# Fitting a nanobody to a DUF3127 domain-containing protein

Aromatic rings, arginines and small polar groups lie close together at this site, so a binder must cover flat, greasy surfaces while satisfying charges and hydrogen bonds. The target is a DUF3127 domain-containing protein from FCB group bacteria.

Target sequence: MDLKITGTVKKLLEEQSGESQKGPWRKQEFILETEGNYPKQICIVQWGDNIDSFGVQIDERVTVSIDIASREYNERWYTDVKAWKVEREGSGGTPPMPDDEPFPDPAESGDGDGDGDDGLPF

Starting nanobody: QVQLQESGGGLVQAGGSLRLSCAASGSIFRFDIMGWYRQAPGKQRELVAHSDYLGYKFYADSVKGRFTISRDNAKNTVYLQMNSLKPEDTAVYYCNALRFLPAGAEEHYWGQGTQVTVSS

In silico complex, binder last:
């Protein structure tokens, strides 16, 4: 199920970064103010290269596709609202140079050494 | 390469007070949860108190009302004010920092520990 929120970017929070067992990471949150008679502010998180490819800027009107998930730690639930797609009205705009070729790093075991060429001239 | 440095442990008489500090270095990242565990001889390590980034605080029942946790997010530092200390509080106290990672993963960081000894 795709969840989407349209609103105006009111604030970009400071980007954070560090090292983990799984490698370097980057995180940036931004505040989206919803439209309508009772606007709400939602803190939305973006991870890694999405920060650059989404290119979110203050005062920009965007539609954000989100993933909402929670985790429990010591009997308290923590909820994240994560952006995975950002669209701009009126342009169908492409984020600046999104890399749509994530290397497929499948643990593929496609052994291609079998040149099953039964008609080989040799 | 996150490092946690505890300080403030030592020997104190029952009824006394100590304040532990733990500073994190080696990362710009703010931690989601920082806190304190302790381990007495022959016992398993147990959670004493922790604080999340937004100020929610948890205390083990054995220390509630006597210990106060606080945190300075700008300095990546957590403190434990320990009042009305009892001999049963004697343990090695470990600083812990935790961050939430994507897909439900977590990463914990631990200090080397500081000894707290409460004499009767």
């Amino acid at each position: 199920m795709d969840l989407k929120i349209t609103g105006t970017v009111k604030k970009l929070l400071e980007e954070q970064s560090g090292e983990s067992q799984k490698g370097p990471w980057r995180k940036q949150e931004f505040i989206l103010e919803t439209e309508g008679n009772y606007p709400k502010q939602i803190c939305i998180v973006q991870w890694g290269d999405n920060i650059d490819s989404f290119g979110v800027q203050i005062d920009e009107r965007v539609t954000v596709s989100i993933d909402i998930a929670s985790r429990e730690y010591n009997e308290r639930w923590y909820t994240d609202v994560k952006a995975w797609k950002v669209e701009r009205e009126g342009s169908g705009g492409t984020p600046p140079m999104p890399d749509d070729e994530p290397f497929p790093d499948p643990a593929e075991s496609g052994d291609g050494d079998g040149d099953g060429d039964d008609g080989l001239p040799f | 390469q996150v490092q946690l440095q505890e300080s403030g442990g030592g020997l104190v008489q029952a009824g006394g007070s100590l304040r532990l500090s733990c500073a994190a270095s080696g990362s710009i990242f703010r931690f989601d949860i920082m806190g304190w565990y302790r381990q007495a001889p022959g016992k398993q390590r147990e959670l004493v108190a922790h604080s999340d980034y937004l100020g929610y605080k948890f205390y083990a029942d054995s220390v509630k009302g006597r210990f106060t946790i606080s945190r300075d997010n700008a300095k990546n530092t957590v403190y434990l004010q320990m009042n009305s200390l009892k001999p049963e509080d004697t343990a090695v106290y470990y600083c812990n920092a935790l961050r939430f990672l994507p897909a439900g993963a977590e990463e914990h960081y631990w200090g080397q520990g500081t000894q707290v000894t409460v004499s009767s």

All structures and binding effects here are model predictions, and experiments might disagree. Each variant is made from the template, the best design so far. Numbering is sequential along each chain, not by an antibody scheme, and residues belong to the nanobody unless marked as the target's.

## 1. Positions 28 and 107

What follows from serine in place of Ile28 and glutamine in place of Glu107?

Prediction: The variant is less likely to bind, by the model. Ile28 in CDR1 has no steady contact, while Glu107 in CDR3 rests on target Ser20 and hydrogen-bonds to the backbone of target Gln21. The variant cannot be placed reliably, leaving the cause unclear.

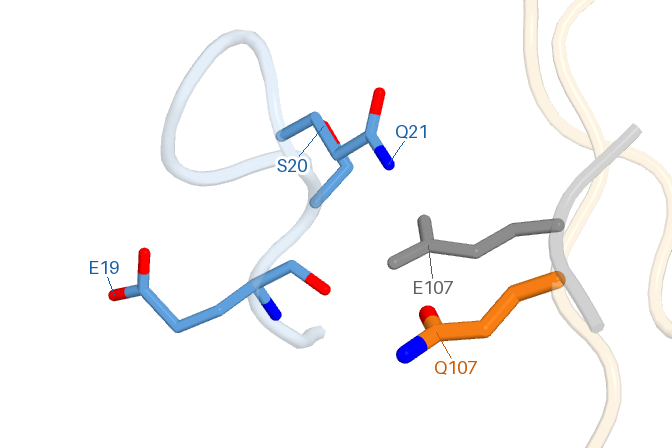
Glutamine (orange) in place of Glu107 (gray), with target Glu19, Ser20 and Gln21 (blue). Each close-up shows one of several predicted models, with close polar atoms joined by dashes; the text goes by what most predictions agree on, which may be fewer bonds.

## 2. Positions 52, 100 and 104

How do phenylalanine in place of Asp52 and serine in place of both Phe100 and Gly104 fare?

Prediction: Modelled binding is far weaker, with no dependable pose. In the template, Asp52 in CDR2 forms a salt bridge with target Arg76 and a hydrogen bond to target Tyr78. Phe100 in CDR3 lies against target Arg71, Tyr73 and Tyr78. Losing the charge and this ring plausibly undermines the patch.

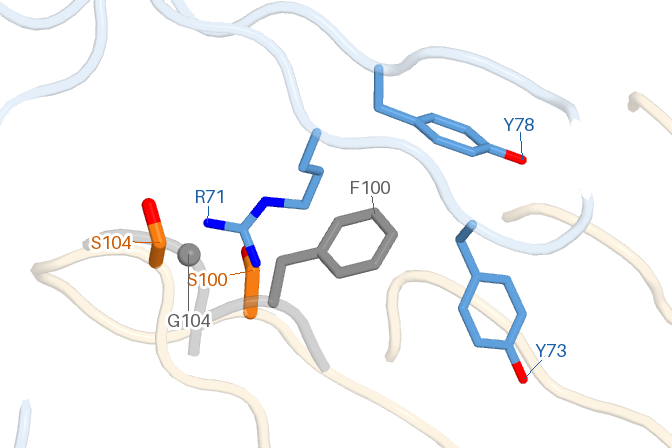
Serine in place of Phe100 and Gly104, overlaid on the template's pose, with target Arg71, Tyr73 and Tyr78.

## 3. Positions 101, 104 and 106

What about isoleucine in place of Leu101, proline in place of Gly104 and aspartate in place of Glu106?

Prediction: Binding is much less likely, by the model. Leu101's backbone hydrogen-bonds to target Arg71, which Gly104 grazes, and Glu106 leans on target Tyr73. The variant has no convincing pose, perhaps because proline and a beta-branched residue constrain CDR3.

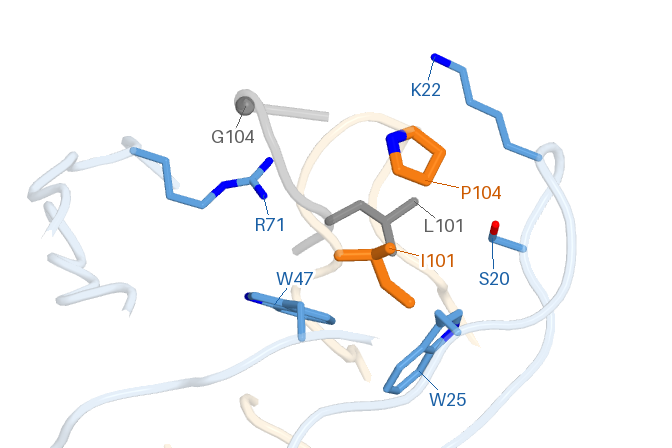
Isoleucine in place of Leu101 and proline in place of Gly104, with target Trp25, Trp47 and Arg71.

## 4. Positions 28 and 58

What happens with serine in place of Ile28 and tyrosine in place of Phe58?

Prediction: Computed binding is stronger, and this becomes the template. Ser28 brushes target Gln16, and position 58 still only grazes target Asn74. The pose shifts: Arg30 trades its salt bridge from target Glu29 to target Glu14, Ile33 reaches target Tyr78, and Phe100 leaves target Tyr73. The benefit may be indirect.

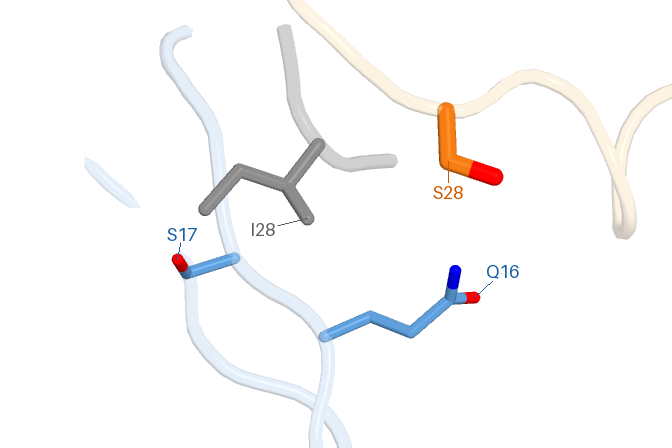
Serine in place of Ile28, with target Gln16 and Ser17.

## 5. Positions 33 and 104

Do leucine in place of Ile33 and tryptophan in place of Gly104 help or hurt?

Prediction: Modelled binding weakens. Trp104 covers target Ala69, Ser70 and Arg71, but in the shifted pose Leu33 and Tyr53 miss target Tyr78, and Tyr37 loses its hydrogen bond to target Tyr73. The added surface apparently fails to compensate.

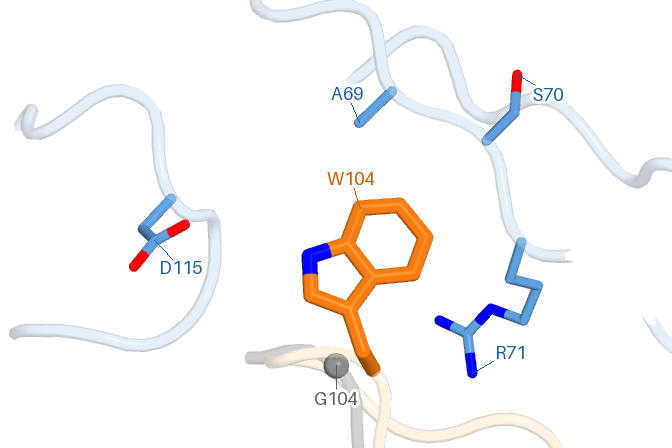
Tryptophan in place of Gly104, with target Ala69, Ser70 and Arg71.

## 6. Positions 33 and 53

What does leucine in place of both Ile33 and Tyr53 do?

Prediction: The model finds binding less likely. Both original residues touch target Tyr78 and neither leucine does, although Leu33 keeps target Tyr73. Uncovering that ring may be the cost, alongside Arg30's lost salt bridge.

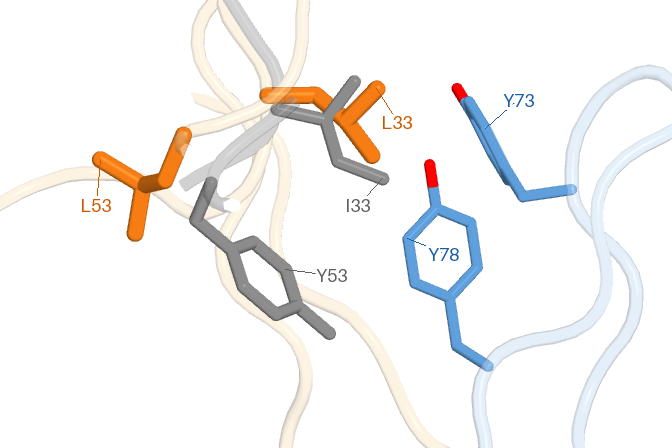
Leucine in place of Ile33 and Tyr53, with target Tyr73 and Tyr78.

## 7. Positions 103 and 107

How does CDR3 take glycine in place of Ala103 and valine in place of Glu107?

Prediction: Computed binding is much weaker, and no reliable pose emerges. Ala103 only skims the target. Valine cannot reproduce Glu107's hydrogen bond to the backbone of target Gln21, and glycine may loosen the loop.

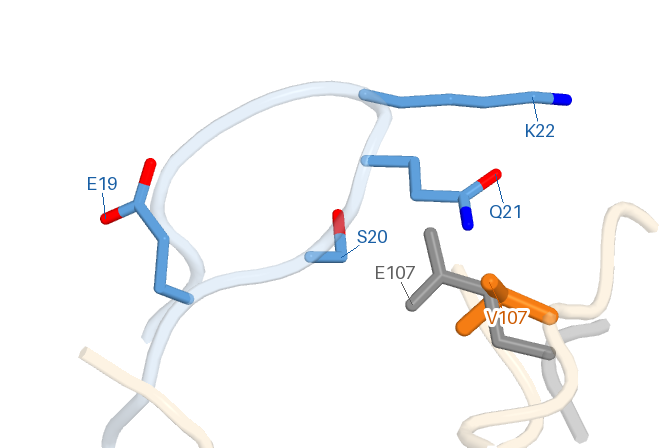
Valine in place of Glu107, with target Ser20 and Gln21.

## 8. Positions 56 and 100

What comes of lysine in place of Tyr56 and aspartate in place of Phe100?

Prediction: The variant is far less likely to bind, by the model, and its placement is uncertain. Lysine brings a like charge to where Tyr56 lies on target Arg76. Aspartate might pair with target Arg71, but lacks the ring that covers it and target Tyr78.

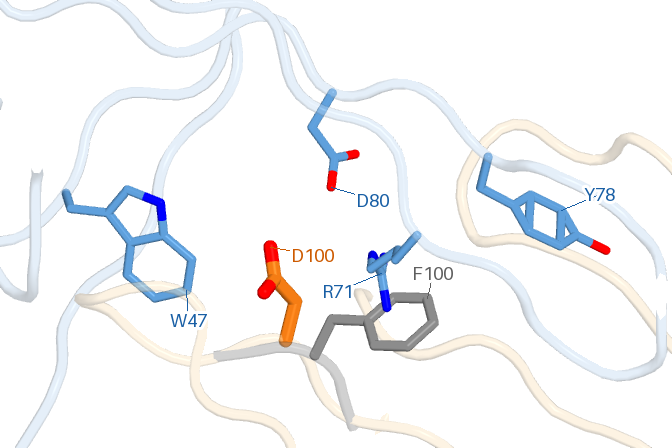
Aspartate in place of Phe100, with target Arg71, Tyr78 and Asp80.

## 9. Positions 52, 56 and 100

What about phenylalanine in place of Asp52, tryptophan in place of Tyr56 and asparagine in place of Phe100?

Prediction: Expected binding is far weaker, without a trustworthy pose. Position 56 stays aromatic, but the salt bridge to target Arg76 and the ring against target Arg71 both disappear, and either loss could matter.

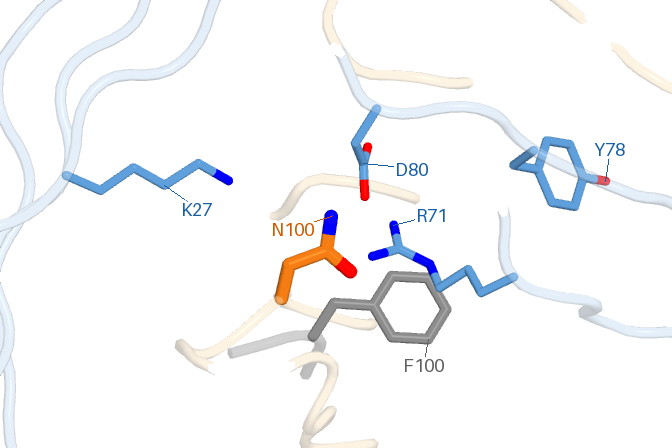
Asparagine in place of Phe100, with target Arg71, Tyr78 and Asp80.

## 10. Positions 98 and 108

How do tyrosine in place of Leu98 and asparagine in place of His108 compare?

Prediction: Modelled binding is weaker. Tyr98 still meets target Tyr73, while Asn108 loses histidine's light touch there. The larger ring may drive the shift in pose, which gives Asn96 a hydrogen bond to target Tyr73 but breaks Arg30's salt bridge.

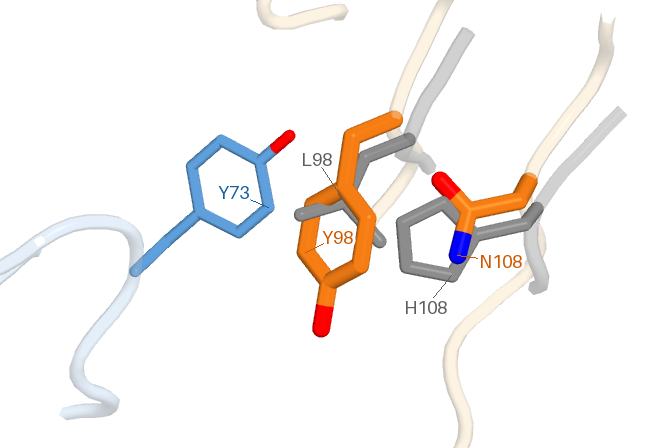
Tyrosine in place of Leu98 and asparagine in place of His108, with target Tyr73.

## 11. Positions 56, 100 and 101

What follows from phenylalanine in place of Tyr56, serine in place of Phe100 and valine in place of Leu101?

Prediction: Binding is much less likely, by the model, which settles on no firm pose. Phe100 covers target Arg71 and Tyr78, and Leu101 touches target Trp25. Smaller side chains probably fall short of these surfaces.

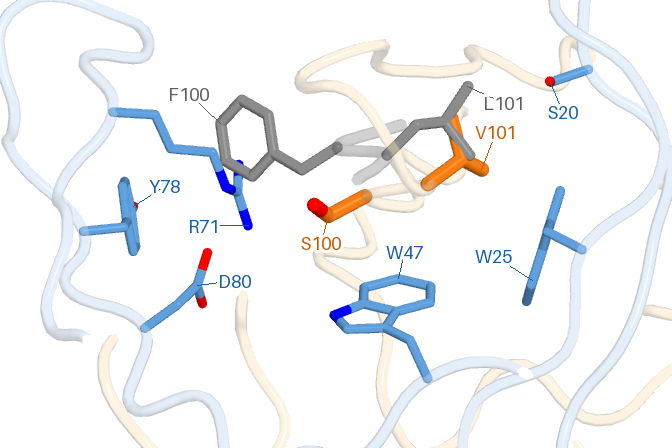
Serine in place of Phe100 and valine in place of Leu101, with target Trp25, Arg71 and Tyr78.

## 12. Positions 52, 101 and 104

What happens with tyrosine in place of both Asp52 and Leu101, and phenylalanine in place of Gly104?

Prediction: Computed binding is far weaker, with no credible pose. Target Arg76 loses its acidic partner, and the new CDR3 rings may crowd target Trp25 and Arg71.

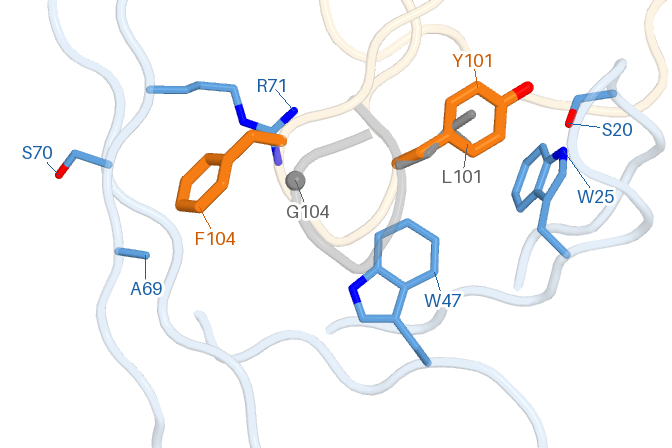
Tyrosine in place of Leu101 and phenylalanine in place of Gly104, with target Trp25, Trp47 and Arg71.

## 13. Positions 30, 99 and 107

How do aspartate in place of Arg30, valine in place of Arg99 and glutamine in place of Glu107 fare?

Prediction: The variant is far more likely to bind, by the model, and becomes the template. Position 30 exchanges its salt bridge for hydrogen bonds to target Gln16. As the pose shifts, Ser28 pairs backbone to backbone with target Ser17, and Phe29 settles on target Gln16 and Gly18. Val99 keeps the contact with target Trp25, and Gln107 the bond to target Gln21. A closer fit of CDR1 along the strand may explain the gain, though no substitution is isolated.

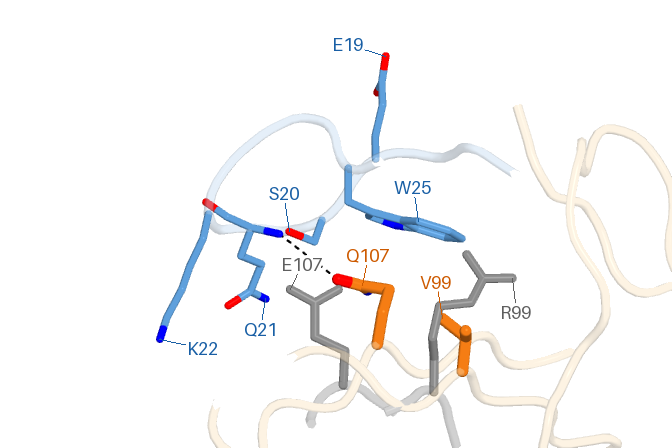
Glutamine in place of Glu107 and valine in place of Arg99, with target Gln21 and Trp25.

## 14. Positions 98 and 109

Do lysine in place of Leu98 and phenylalanine in place of Tyr109 help or hurt?

Prediction: Modelled binding is weaker. Lys98 adds a hydrogen bond while staying against target Tyr73, and Phe109 loses a faint contact with target Glu19. Partly burying a charge may cost more than the bond returns.

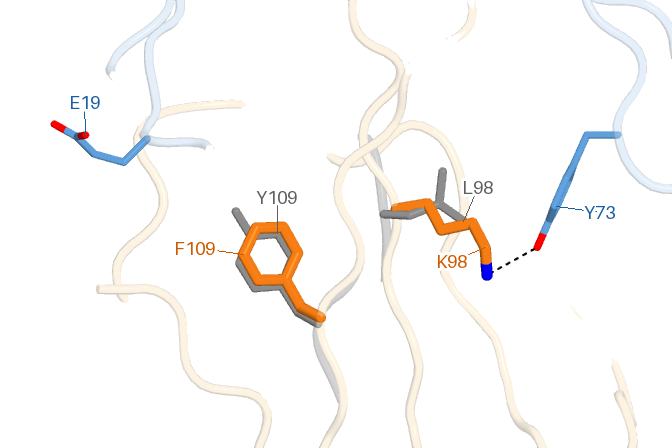
Lysine in place of Leu98 and phenylalanine in place of Tyr109, with target Glu19 and Tyr73.

## 15. Positions 29 and 106

What comes of isoleucine in place of Phe29 and arginine in place of Glu106?

Prediction: Computed binding is about unchanged, so the template stays. Ile29 retains target Trp25, and Arg106 keeps target Tyr73 while bonding to the backbone of target Glu72. Ser28, Leu101 and Ala105 lose backbone hydrogen bonds, so gains and losses seem to cancel.

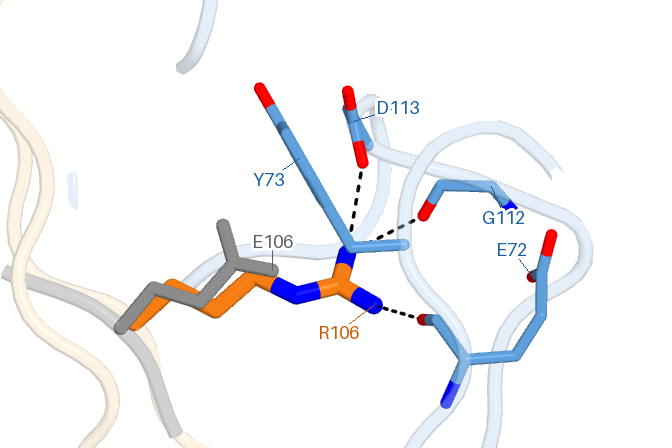
Arginine in place of Glu106, with the template overlaid on the new pose, near target Glu72 and Tyr73.

## 16. Positions 54 and 104

What about glycine in place of Leu54 and serine in place of Gly104?

Prediction: Modelled binding is stronger, and both substitutions are kept. Before and after, position 54 has no steady contact and position 104 only grazes target Arg71, so the contacts do not explain the gain.

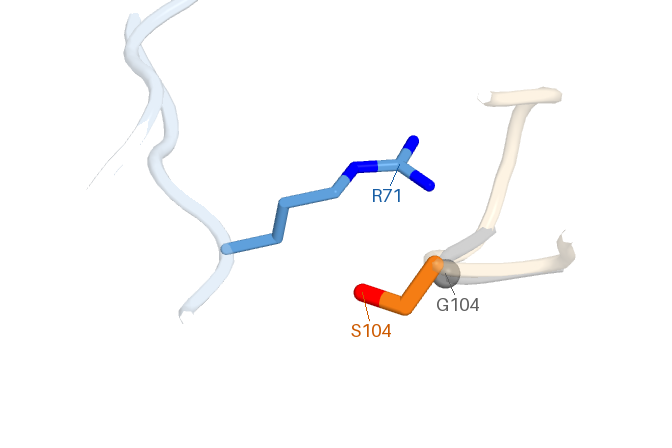
Serine in place of Gly104, with target Arg71.

## What this target wants

Variant 16 is the best overall, with far stronger predicted binding than the start. It carries Ser28, Asp30, Gly54, Tyr58, Val99, Ser104 and Gln107.

Final sequence: QVQLQESGGGLVQAGGSLRLSCAASGSSFDFDIMGWYRQAPGKQRELVAHSDYGGYKYYADSVKGRFTISRDNAKNTVYLQMNSLKPEDTAVYYCNALVFLPASAEQHYWGQGTQVTVSS

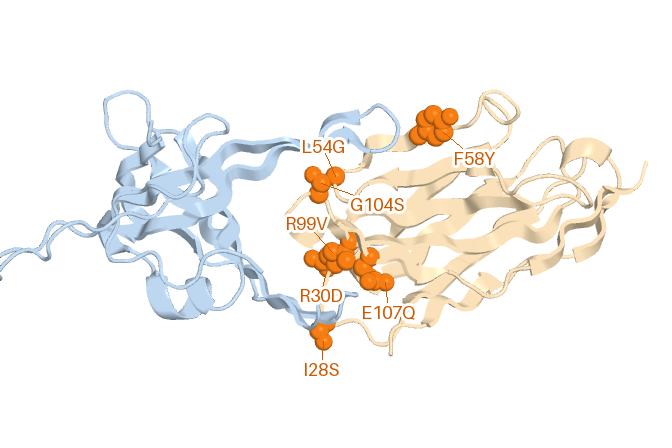
The final complex, with the target pale blue, the nanobody pale orange and side chains that differ from the start as orange spheres.

The predictions favor an acid at 52 for target Arg76 and Tyr78, with aromatic Tyr56 alongside. In CDR3 they favor a ring at 100 against target Arg71, Tyr73 and Tyr78. Leu101 and Pro102 cover the target's tryptophans, while the backbones of Leu101 and Ala105 hold target Arg71.

Aliphatic Ile33 and Leu98 suit target Tyr73. Along the target strand from Gln16 to Gly18, the favored arrangement is Phe29 flanked by small, polar Ser28 and Asp30. Valine suffices at 99, and polar glutamine at 107.

The predictions argue against replacing Asp52, Phe100 or Leu101, since every such variant fares far worse. Leucine at 33, tyrosine or lysine at 98, proline or large rings at 104, and valine at 107 also appear only with weaker predicted binding. All come with other substitutions, so individual blame remains an inference.